# Fitting a nanobody to a PqqD family protein

The surface covered by the nanobody consisted of an exposed β-strand, a short loop and the neighbouring faces of two helices, a patch that mixed hydrophobic side chains with acidic ones. It belonged to a PqqD family protein from Alphaproteobacteria. All structures and outcomes described here came from computational prediction, and none was measured in a laboratory.

Target sequence: MIFPPETVFTRSPDPLTTEIDGDVVMMDLASSAYFNLDSIGAAIWARLETPTRFEDLCGELHARYDAPLDIIRRDVAALLADMLTHGLVRKEAT

Starting nanobody sequence: QVQLQESGGGLVQPGGSLRLSCAASGTGANIYNMGWYRQAPGKERELVASIIGAFATLYAESVEGRFTISRDNVKNTLYLQMNSLKPEDTAMYYCRDRDTDSWGQGTQVTVSS

This is the structural model for those sequences.
Amino acid sequence: MIFPPETVFTRSPDPLTTEIDGDVVMMDLASSAYFNLDSIGAAIWARLETPTRFEDLCGELHARYDAPLDIIRRDVAALLADMLTHGLVRKEAT
Amino acid sequence: QVQLQESGGGLVQPGGSLRLSCAASGTGANIYNMGWYRQAPGKERELVASIIGAFATLYAESVEGRFTISRDNVKNTLYLQMNSLKPEDTAMYYCRDRDTDSWGQGTQVTVSS
């Protein structure tokens, strides 16, 4: 699923997270599941401390990550969709 | 149409290891949003592990630290490395393409002494 470019995401309050060897581990108590974010996933998570537009997030990653923008958009959208499902991030109302 | 075929299941003693494979083929097949699920007799199907693009993996708490999901983009194949197996891991294991909501036929894993 791809989001409209202007969709704004931010972290949910009080997430259950910890850092292990530079990766971020996040827990959803409701589903008893863990996310393991690598360094790039961790950078996405850090960026979402502040409300961030989908297009801006992808553009910032494209500037730092040697991958096609379409692949970045697909992978970022997949991560955000799962984070939304598990209550780790929120979409801001338009 | 995406086709998924699991293999690598079997009978193993507690503490043992198995590696499951899921070969993806057909039009639109990819392994970027795929996962492993399992169903024990009399129980609901549950998530075991999932790959989320190039950035993350998701694991059920019950398998955290023991199972590792991975992929081989050349072979278009998803793997589940299962270590330190316990009797409660006994189940039919299915791979799923979450983009197309396609399922494999399943492979049986039985952990028994």
């Amino acid at each position: 699923m791809i989001f409209p470019p202007e969709t704004v995401f931010t972290r949910s309050p009080d997430p259950l997270t910890t850092e292990i060897d530079g990766d971020v581990v996040m827990m959803d108590l409701a589903s008893s599941a863990y996310f393991n974010l690598d360094s790039i996933g961790a950078a996405i998570w850090a960026r979402l401390e502040t409300p961030t537009r989908f297009e801006d997030l992808c553009g910032e990653l494209h500037a730092r990550y040697d991958a096609p923008l379409d692949i970045i958009r697909r992978d970022v959208a997949a991560l955000l969709a799962d984070m939304l499902t598990h209550g780790l991030v929120r979409k801001e109302a338009t | 149409q995406v086709q998924l075929q699991e293999s690598g299941g079997g009978l193993v003693q507690p503490g043992g290891s198995l590696r499951l494979s899921c070969a993806a083929s057909g039009t639109g097949a990819n392994i970027y949003n795929m996962g492993w699920y399992r169903q024990a007799p009399g129980k609901e199907r549950e998530l075991v592990a999932s790959i989320i693009g190039a950035f993350a993996t998701l694991y059920a708490e019950s398998v955290e630290g023991r199972f590792t999901i991975s992929r081989d983009n050349v072979k278009n194949t998803l793997y589940l490395q299962m270590n330190s197996l316990k009797p409660e891991d006994t189940a039919m294991y299915y791979c799923r393409d979450r983009d197309t909501d396609s399922w494999g036929q399943g492979t049986q894993v039985t952990v028994s002494s």

Residues are numbered sequentially along each chain, without an antibody numbering scheme. The binder's second complementarity-determining region (CDR2) ran alongside the target's strand, where binder residues 55, 57, 59 and 61 formed backbone hydrogen bonds with target Asp38, Asn36, Tyr34 and Ser32, respectively. From CDR3, binder Arg98 made a salt bridge with target Asp82.

Each variant carried one mutation and was compared with the template, meaning the best design found up to that point.

## CDR2 between strand and helix

The first variant had isoleucine in place of binder Leu58, which rested against target Ala33, Tyr34, Phe35 and His86. The predicted effect was to weaken binding. Ile58 kept Phe35 and touched Asp82 but lost the other partners. Isoleucine branches closer to the backbone than leucine does, and that shape probably fitted the site less well.

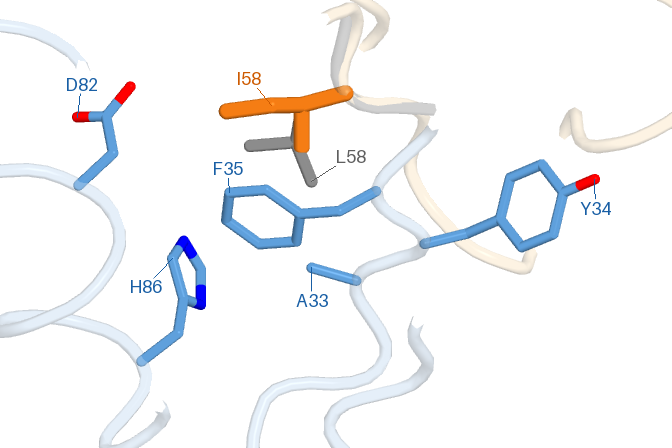
Isoleucine (orange) in place of Leu58 (gray), with target Ala33, Tyr34, Phe35, Asp82 and His86 in blue. The close-ups each come from a single predicted structure, whose polar contacts are dashed; the description keeps to bonds found in a majority of the models.

Lysine in place of the same Leu58 exchanged those nonpolar contacts for a flexible, charged side chain. This mutation lowered the computed affinity. Lys58 lay against target Ala33 and Phe35, formed a salt bridge with Asp82 and hydrogen-bonded to His86, but left Tyr34. The new polar bonds apparently did not repay the lost packing and the cost of stripping water from the amine.

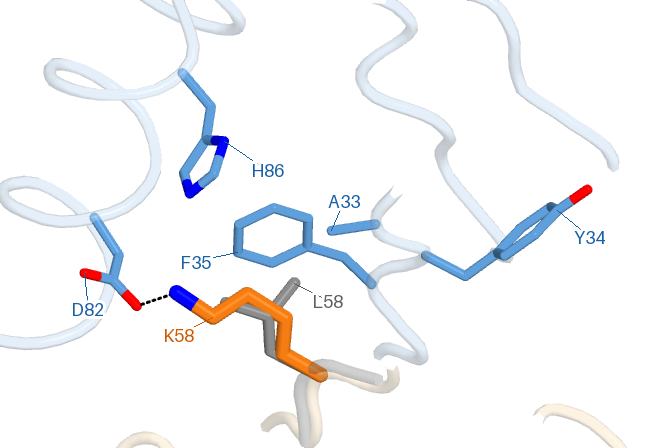
Lysine in place of Leu58, beside target Ala33, Tyr34, Phe35, Asp82 and His86.

Binder Ile52 sat between Phe35 on the target's strand and Ala78, Leu79 and Asp82 on its helix. With phenylalanine in place of Ile52, the variant was predicted to bind far worse than the template. No reliable binding geometry emerged, so there were no new contacts to inspect. A rigid ring may have been too large for the space.

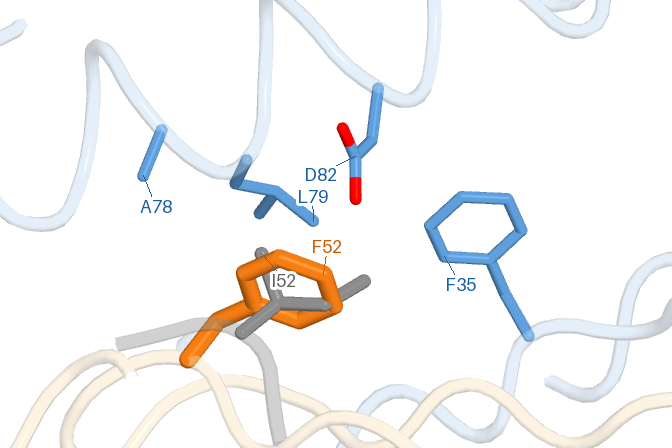
Phenylalanine in place of Ile52, with target Phe35, Ala78, Leu79 and Asp82.

Leucine in place of Ile52 presented the same target residues with an equal volume in a different shape. Binding was expected to be weaker. Leu52 retained Phe35 and Asp82 but lost Ala78 and Leu79, and binder Leu58 slipped away from target His86. The site therefore seemed to select for isoleucine's shape as well as its hydrophobicity.

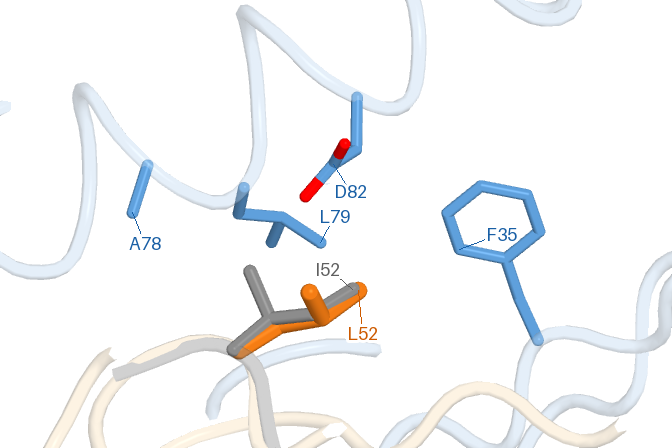
Leucine in place of Ile52, with target Phe35, Ala78, Leu79 and Asp82.

The next mutation put glutamate in place of binder Ala56, whose methyl group touched target Leu37. Its effect was to weaken predicted binding greatly, and the nanobody could not be placed with confidence. A long, acidic side chain was plausibly ill suited to a confined, largely hydrophobic spot near target Asp82. The template was still the starting design.

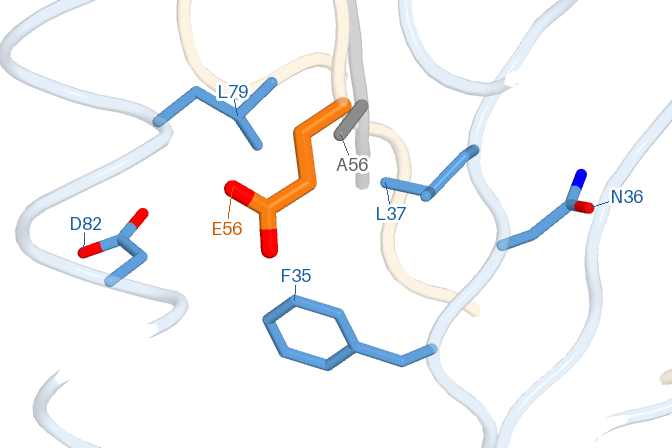
Glutamate in place of Ala56, among target Phe35, Asn36, Leu37, Leu79 and Asp82.

## The tip of CDR2

Binder Phe55 nestled among target Ile40, Ile44, Asp75, Val76 and Leu79 while its backbone bonded to Asp38. Tyrosine in place of Phe55 raised the predicted affinity, and this variant became the template. Tyr55 preserved the backbone bond and the packing, apart from Leu79, and binder Ala54 settled against target Asp75. The hydroxyl had no identified hydrogen-bond partner, so the gain may have come from a subtle reseating of the loop.

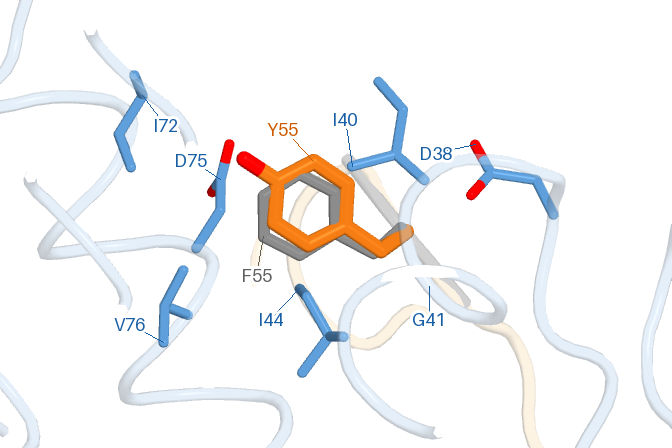
Tyrosine in place of Phe55, surrounded by target Asp38, Ile40, Gly41, Ile44, Ile72, Asp75 and Val76.

Asparagine in place of Tyr55 then removed the ring that contacted target Ile40, Ile44, Asp75 and Val76. According to the prediction, this variant bound about as well as the template. Asn55 kept the backbone bond and Ile40, and added a hydrogen bond and packing with Asp38. The other ring contacts disappeared, as did those of binder Ala54 with target Asp75 and binder Ala56 with target Leu37. Polar bonding seemed able to offset the lost packing, but with no clear gain, Tyr55 stayed.

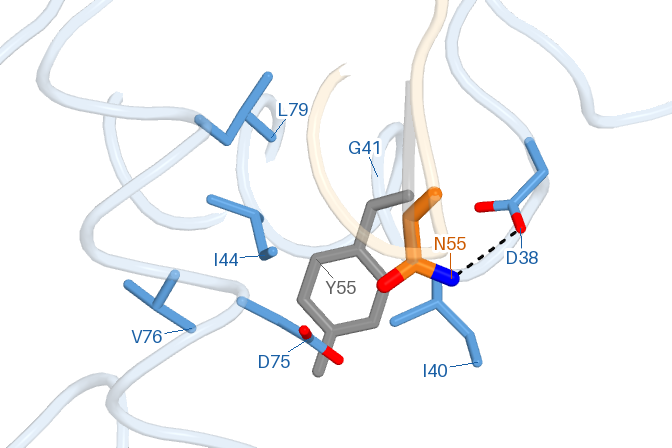
Asparagine in place of Tyr55, with target Asp38, Ile40, Gly41, Ile44, Asp75, Val76 and Leu79.

## The flanks of the CDR2 turn

In the current template, binder Leu58 contacted target Ala33, Tyr34 and Phe35. Introducing tyrosine in place of Leu58 was expected to make binding much weaker. The prediction gave no dependable arrangement of the complex, perhaps because a broad, stiff ring could not fit beside the paired strands.

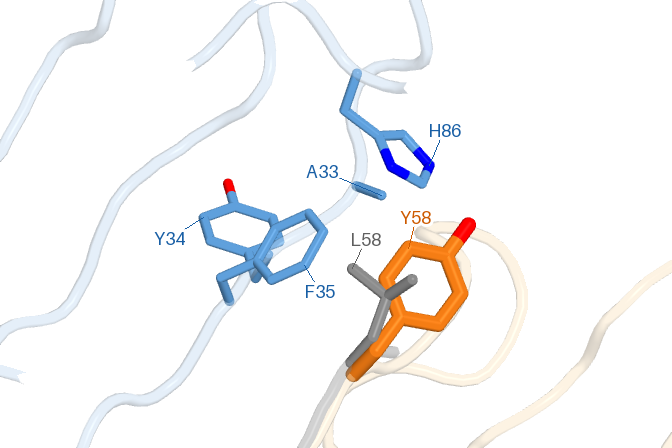
Tyrosine in place of Leu58, near target Ala33, Tyr34, Phe35 and His86.

Valine in place of Leu58 offered the same strand residues a shorter side chain. The modelled effect was a large loss of binding strength. Val58 reached only target Phe35. Binder Glu61 gained a hydrogen bond to target Ser32, but binder Tyr32, Ile52 and Ala54 lost their contacts with target Arg74, Phe35 and Asp75, respectively. Together with the isoleucine result, this suggested that a side chain branching close to the backbone lacked the reach needed here.

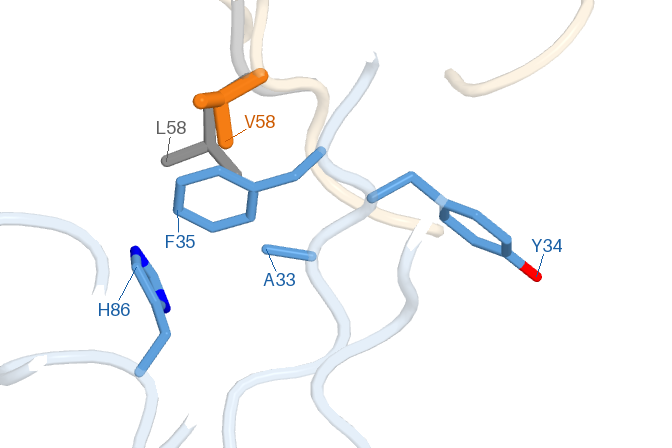
Valine in place of Leu58, near target Ala33, Tyr34, Phe35 and His86.

Binder Gly53 only grazed Asp75 and Ala78 on the target's helix. Alanine in place of Gly53 lowered the computed affinity. The new methyl group met Asp75, and hydrogen bonds appeared from binder Asn33 to target Asp75 and from binder Glu61 to target Ser32. However, binder Tyr32, Ile52 and Ala54 lost the same contacts as in the valine variant. Even a methyl group may have nudged the loop out of position, or disfavored a turn that glycine adopts easily.

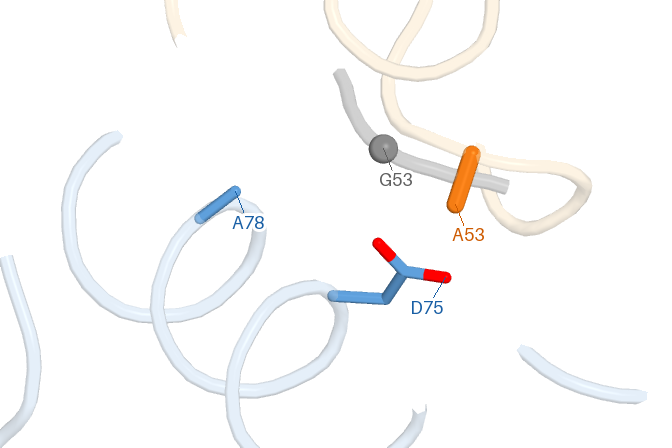
Alanine in place of Gly53, facing target Asp75 and Ala78.

Lysine in place of Gly53 brought a positive charge to this point of light contact with target Asp75. The variant was predicted to bind far worse than the template, and its placement on the target was uncertain. Any attraction to the aspartate was probably outweighed by crowding or strain in the turn.

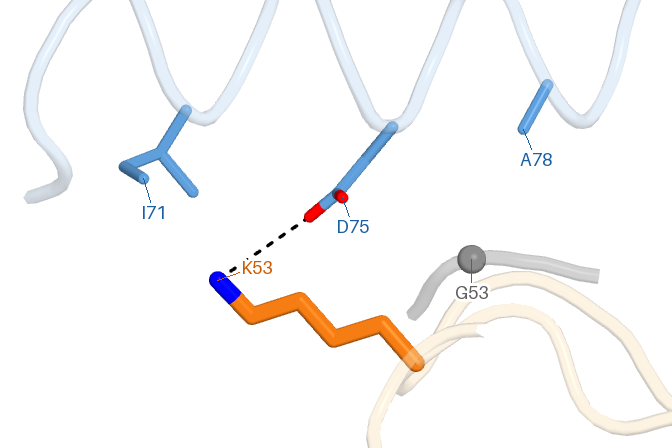
Lysine in place of Gly53, near target Ile71, Asp75 and Ala78.

Another variant put arginine in place of binder Leu58, again changing the side chain that lay on target Ala33, Tyr34 and Phe35. Binding was expected to be tighter, and the mutation joined Tyr55 in the template. Arg58 formed salt bridges with target Asp28 and Asp82, packed against Phe35 and His86, and hydrogen-bonded to His86. Binder Ala56 shifted from target Leu37 to Phe35, while binder Glu61 lost its packing on target Ser32.

Lysine had also reached Asp82 and His86, so positive charge alone seemed insufficient. The likely difference was arginine's longer reach and broad guanidinium group, which engaged Asp28 as well. The comparison was imperfect, because lysine had been tested before Tyr55 was adopted.

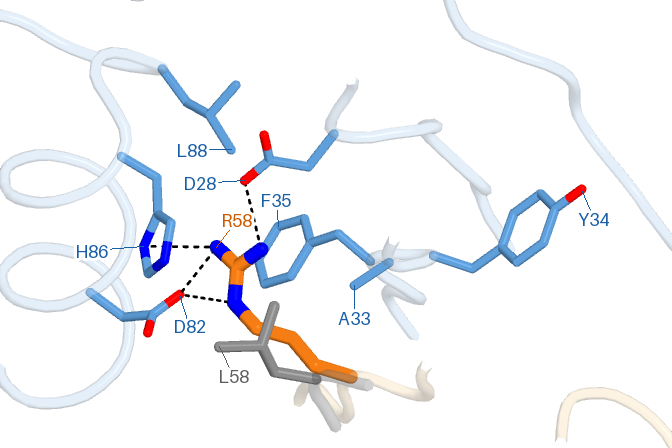
Arginine in place of Leu58, with target Asp28, Ala33, Tyr34, Phe35, Asp82, His86 and Leu88.

## The paired strand and CDR1

Binder Tyr59 engaged the target through a backbone hydrogen bond with Tyr34. The predicted effect of leucine in place of Tyr59 was to strengthen binding, and Leu59 was carried forward. It made the same backbone bond, so the contacts did not explain the improvement.

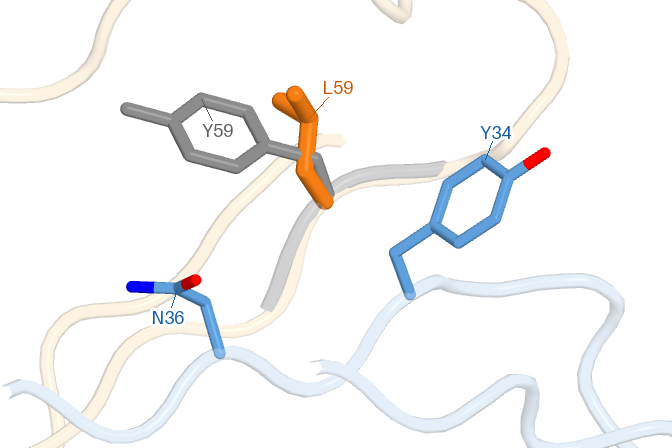
Leucine in place of Tyr59, alongside target Tyr34 and Asn36.

In CDR1, binder Asn33 merely brushed target Ala78. Glycine in place of Asn33 lowered the modelled affinity. Gly33 had no persistent contact with the target, binder Tyr32 and Ile52 both lost Ala78, and the salt bridge from binder Arg98 to target Asp82 disappeared. The asparagine had probably helped hold its neighbours in position.

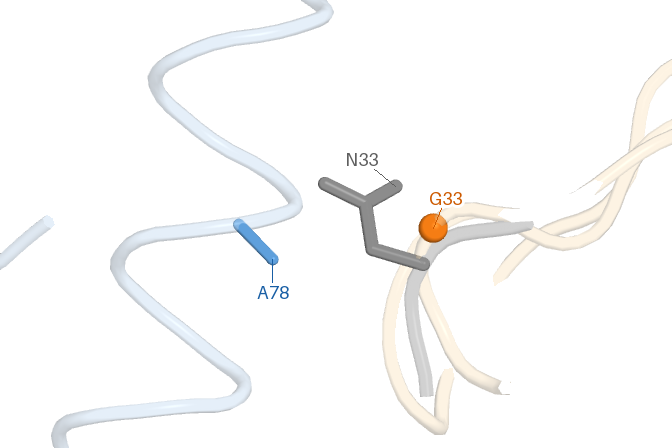
Glycine in place of Asn33, opposite target Ala78.

Valine in place of binder Ala56 enlarged a side chain that by now rested on target Phe35. According to the prediction, this variant bound far worse than the template, with no trustworthy structure for the complex. Since hydrophobic valine and charged glutamate had fared alike, size was the likelier common cause.

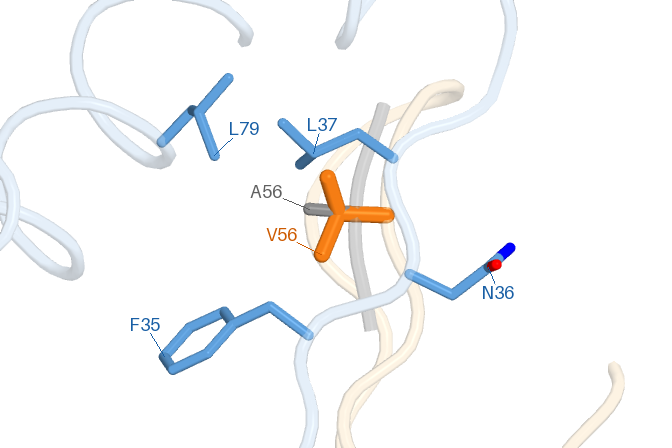
Valine in place of Ala56, among target Phe35, Asn36, Leu37 and Leu79.

Methionine in place of binder Leu59 revisited the residue whose backbone paired with target Tyr34. Binding was expected to be essentially unchanged, and Leu59 was retained. Met59 kept the backbone bond, although binder Tyr32 lost touch with target Ala78. A position that bound through its main chain could apparently accept either aliphatic side chain.

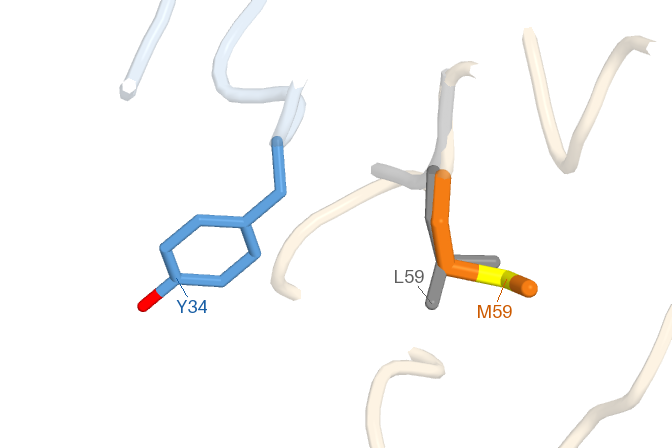
Methionine in place of Leu59, alongside target Tyr34.

Binder Tyr32 lay against target Arg74 and Ala78. The computed effect of lysine in place of Tyr32 was to weaken binding. Lys32 still touched Arg74 but brought a like charge close to it, and neither it nor binder Ile52 contacted Ala78. Repulsion and the loss of the ring's flat surface probably both contributed.

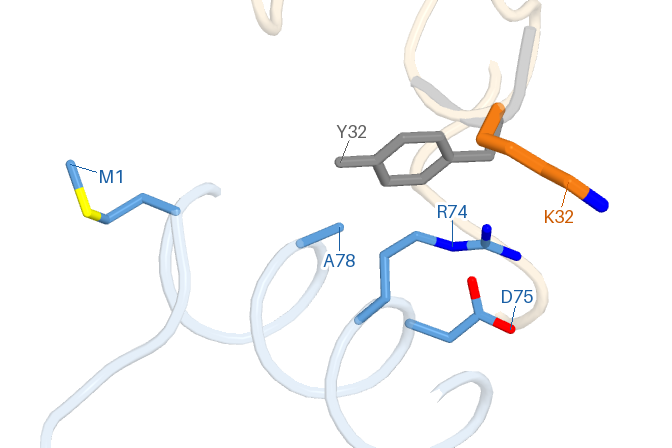
Lysine in place of Tyr32, with target Met1, Arg74, Asp75 and Ala78.

## The resulting complex

The best design carried tyrosine in place of Phe55, arginine in place of Leu58 and leucine in place of Tyr59. It was predicted to bind far better than the starting nanobody, and its interface was modelled with confidence. In this structure, binder Tyr55 also touched target Gly41 and Leu79.

Final nanobody sequence: QVQLQESGGGLVQPGGSLRLSCAASGTGANIYNMGWYRQAPGKERELVASIIGAYATRLAESVEGRFTISRDNVKNTLYLQMNSLKPEDTAMYYCRDRDTDSWGQGTQVTVSS

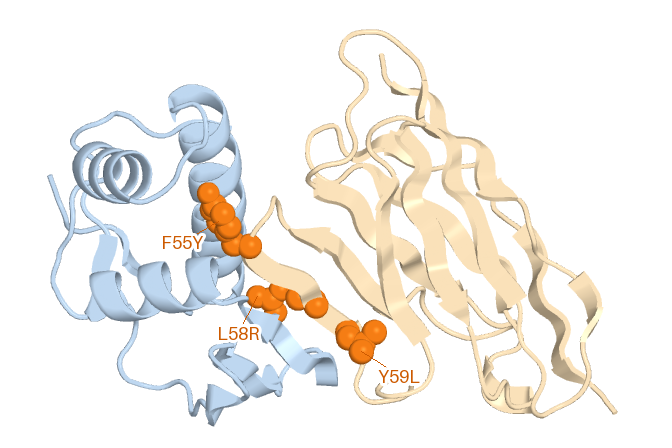
The final complex, with the target in pale blue, the binder in pale orange and the side chains that differ from the start as orange spheres.

## What the target wants from a binder

The predictions favored a CDR2 that paired with the target's exposed strand through the backbones of binder residues 55, 57, 59 and 61. Position 59 did better with leucine than with tyrosine, and methionine served about as well as leucine. At position 55, the predictions favored tyrosine packed between the target's helices, with asparagine bonded to target Asp38 as a comparable alternative.

Binder position 58 did best with arginine, which spanned target Asp28 and Asp82 while contacting Phe35 and His86. Lysine, tyrosine, isoleucine and valine all fell below leucine there.

Around these anchors, the predictions favored a close fit: isoleucine at binder position 52, glycine at 53 and alanine at 56, with added bulk avoided at all three. In CDR1, they favored tyrosine over a positive charge beside target Arg74, and keeping binder Asn33, which appeared to support the salt bridge from binder Arg98 to target Asp82.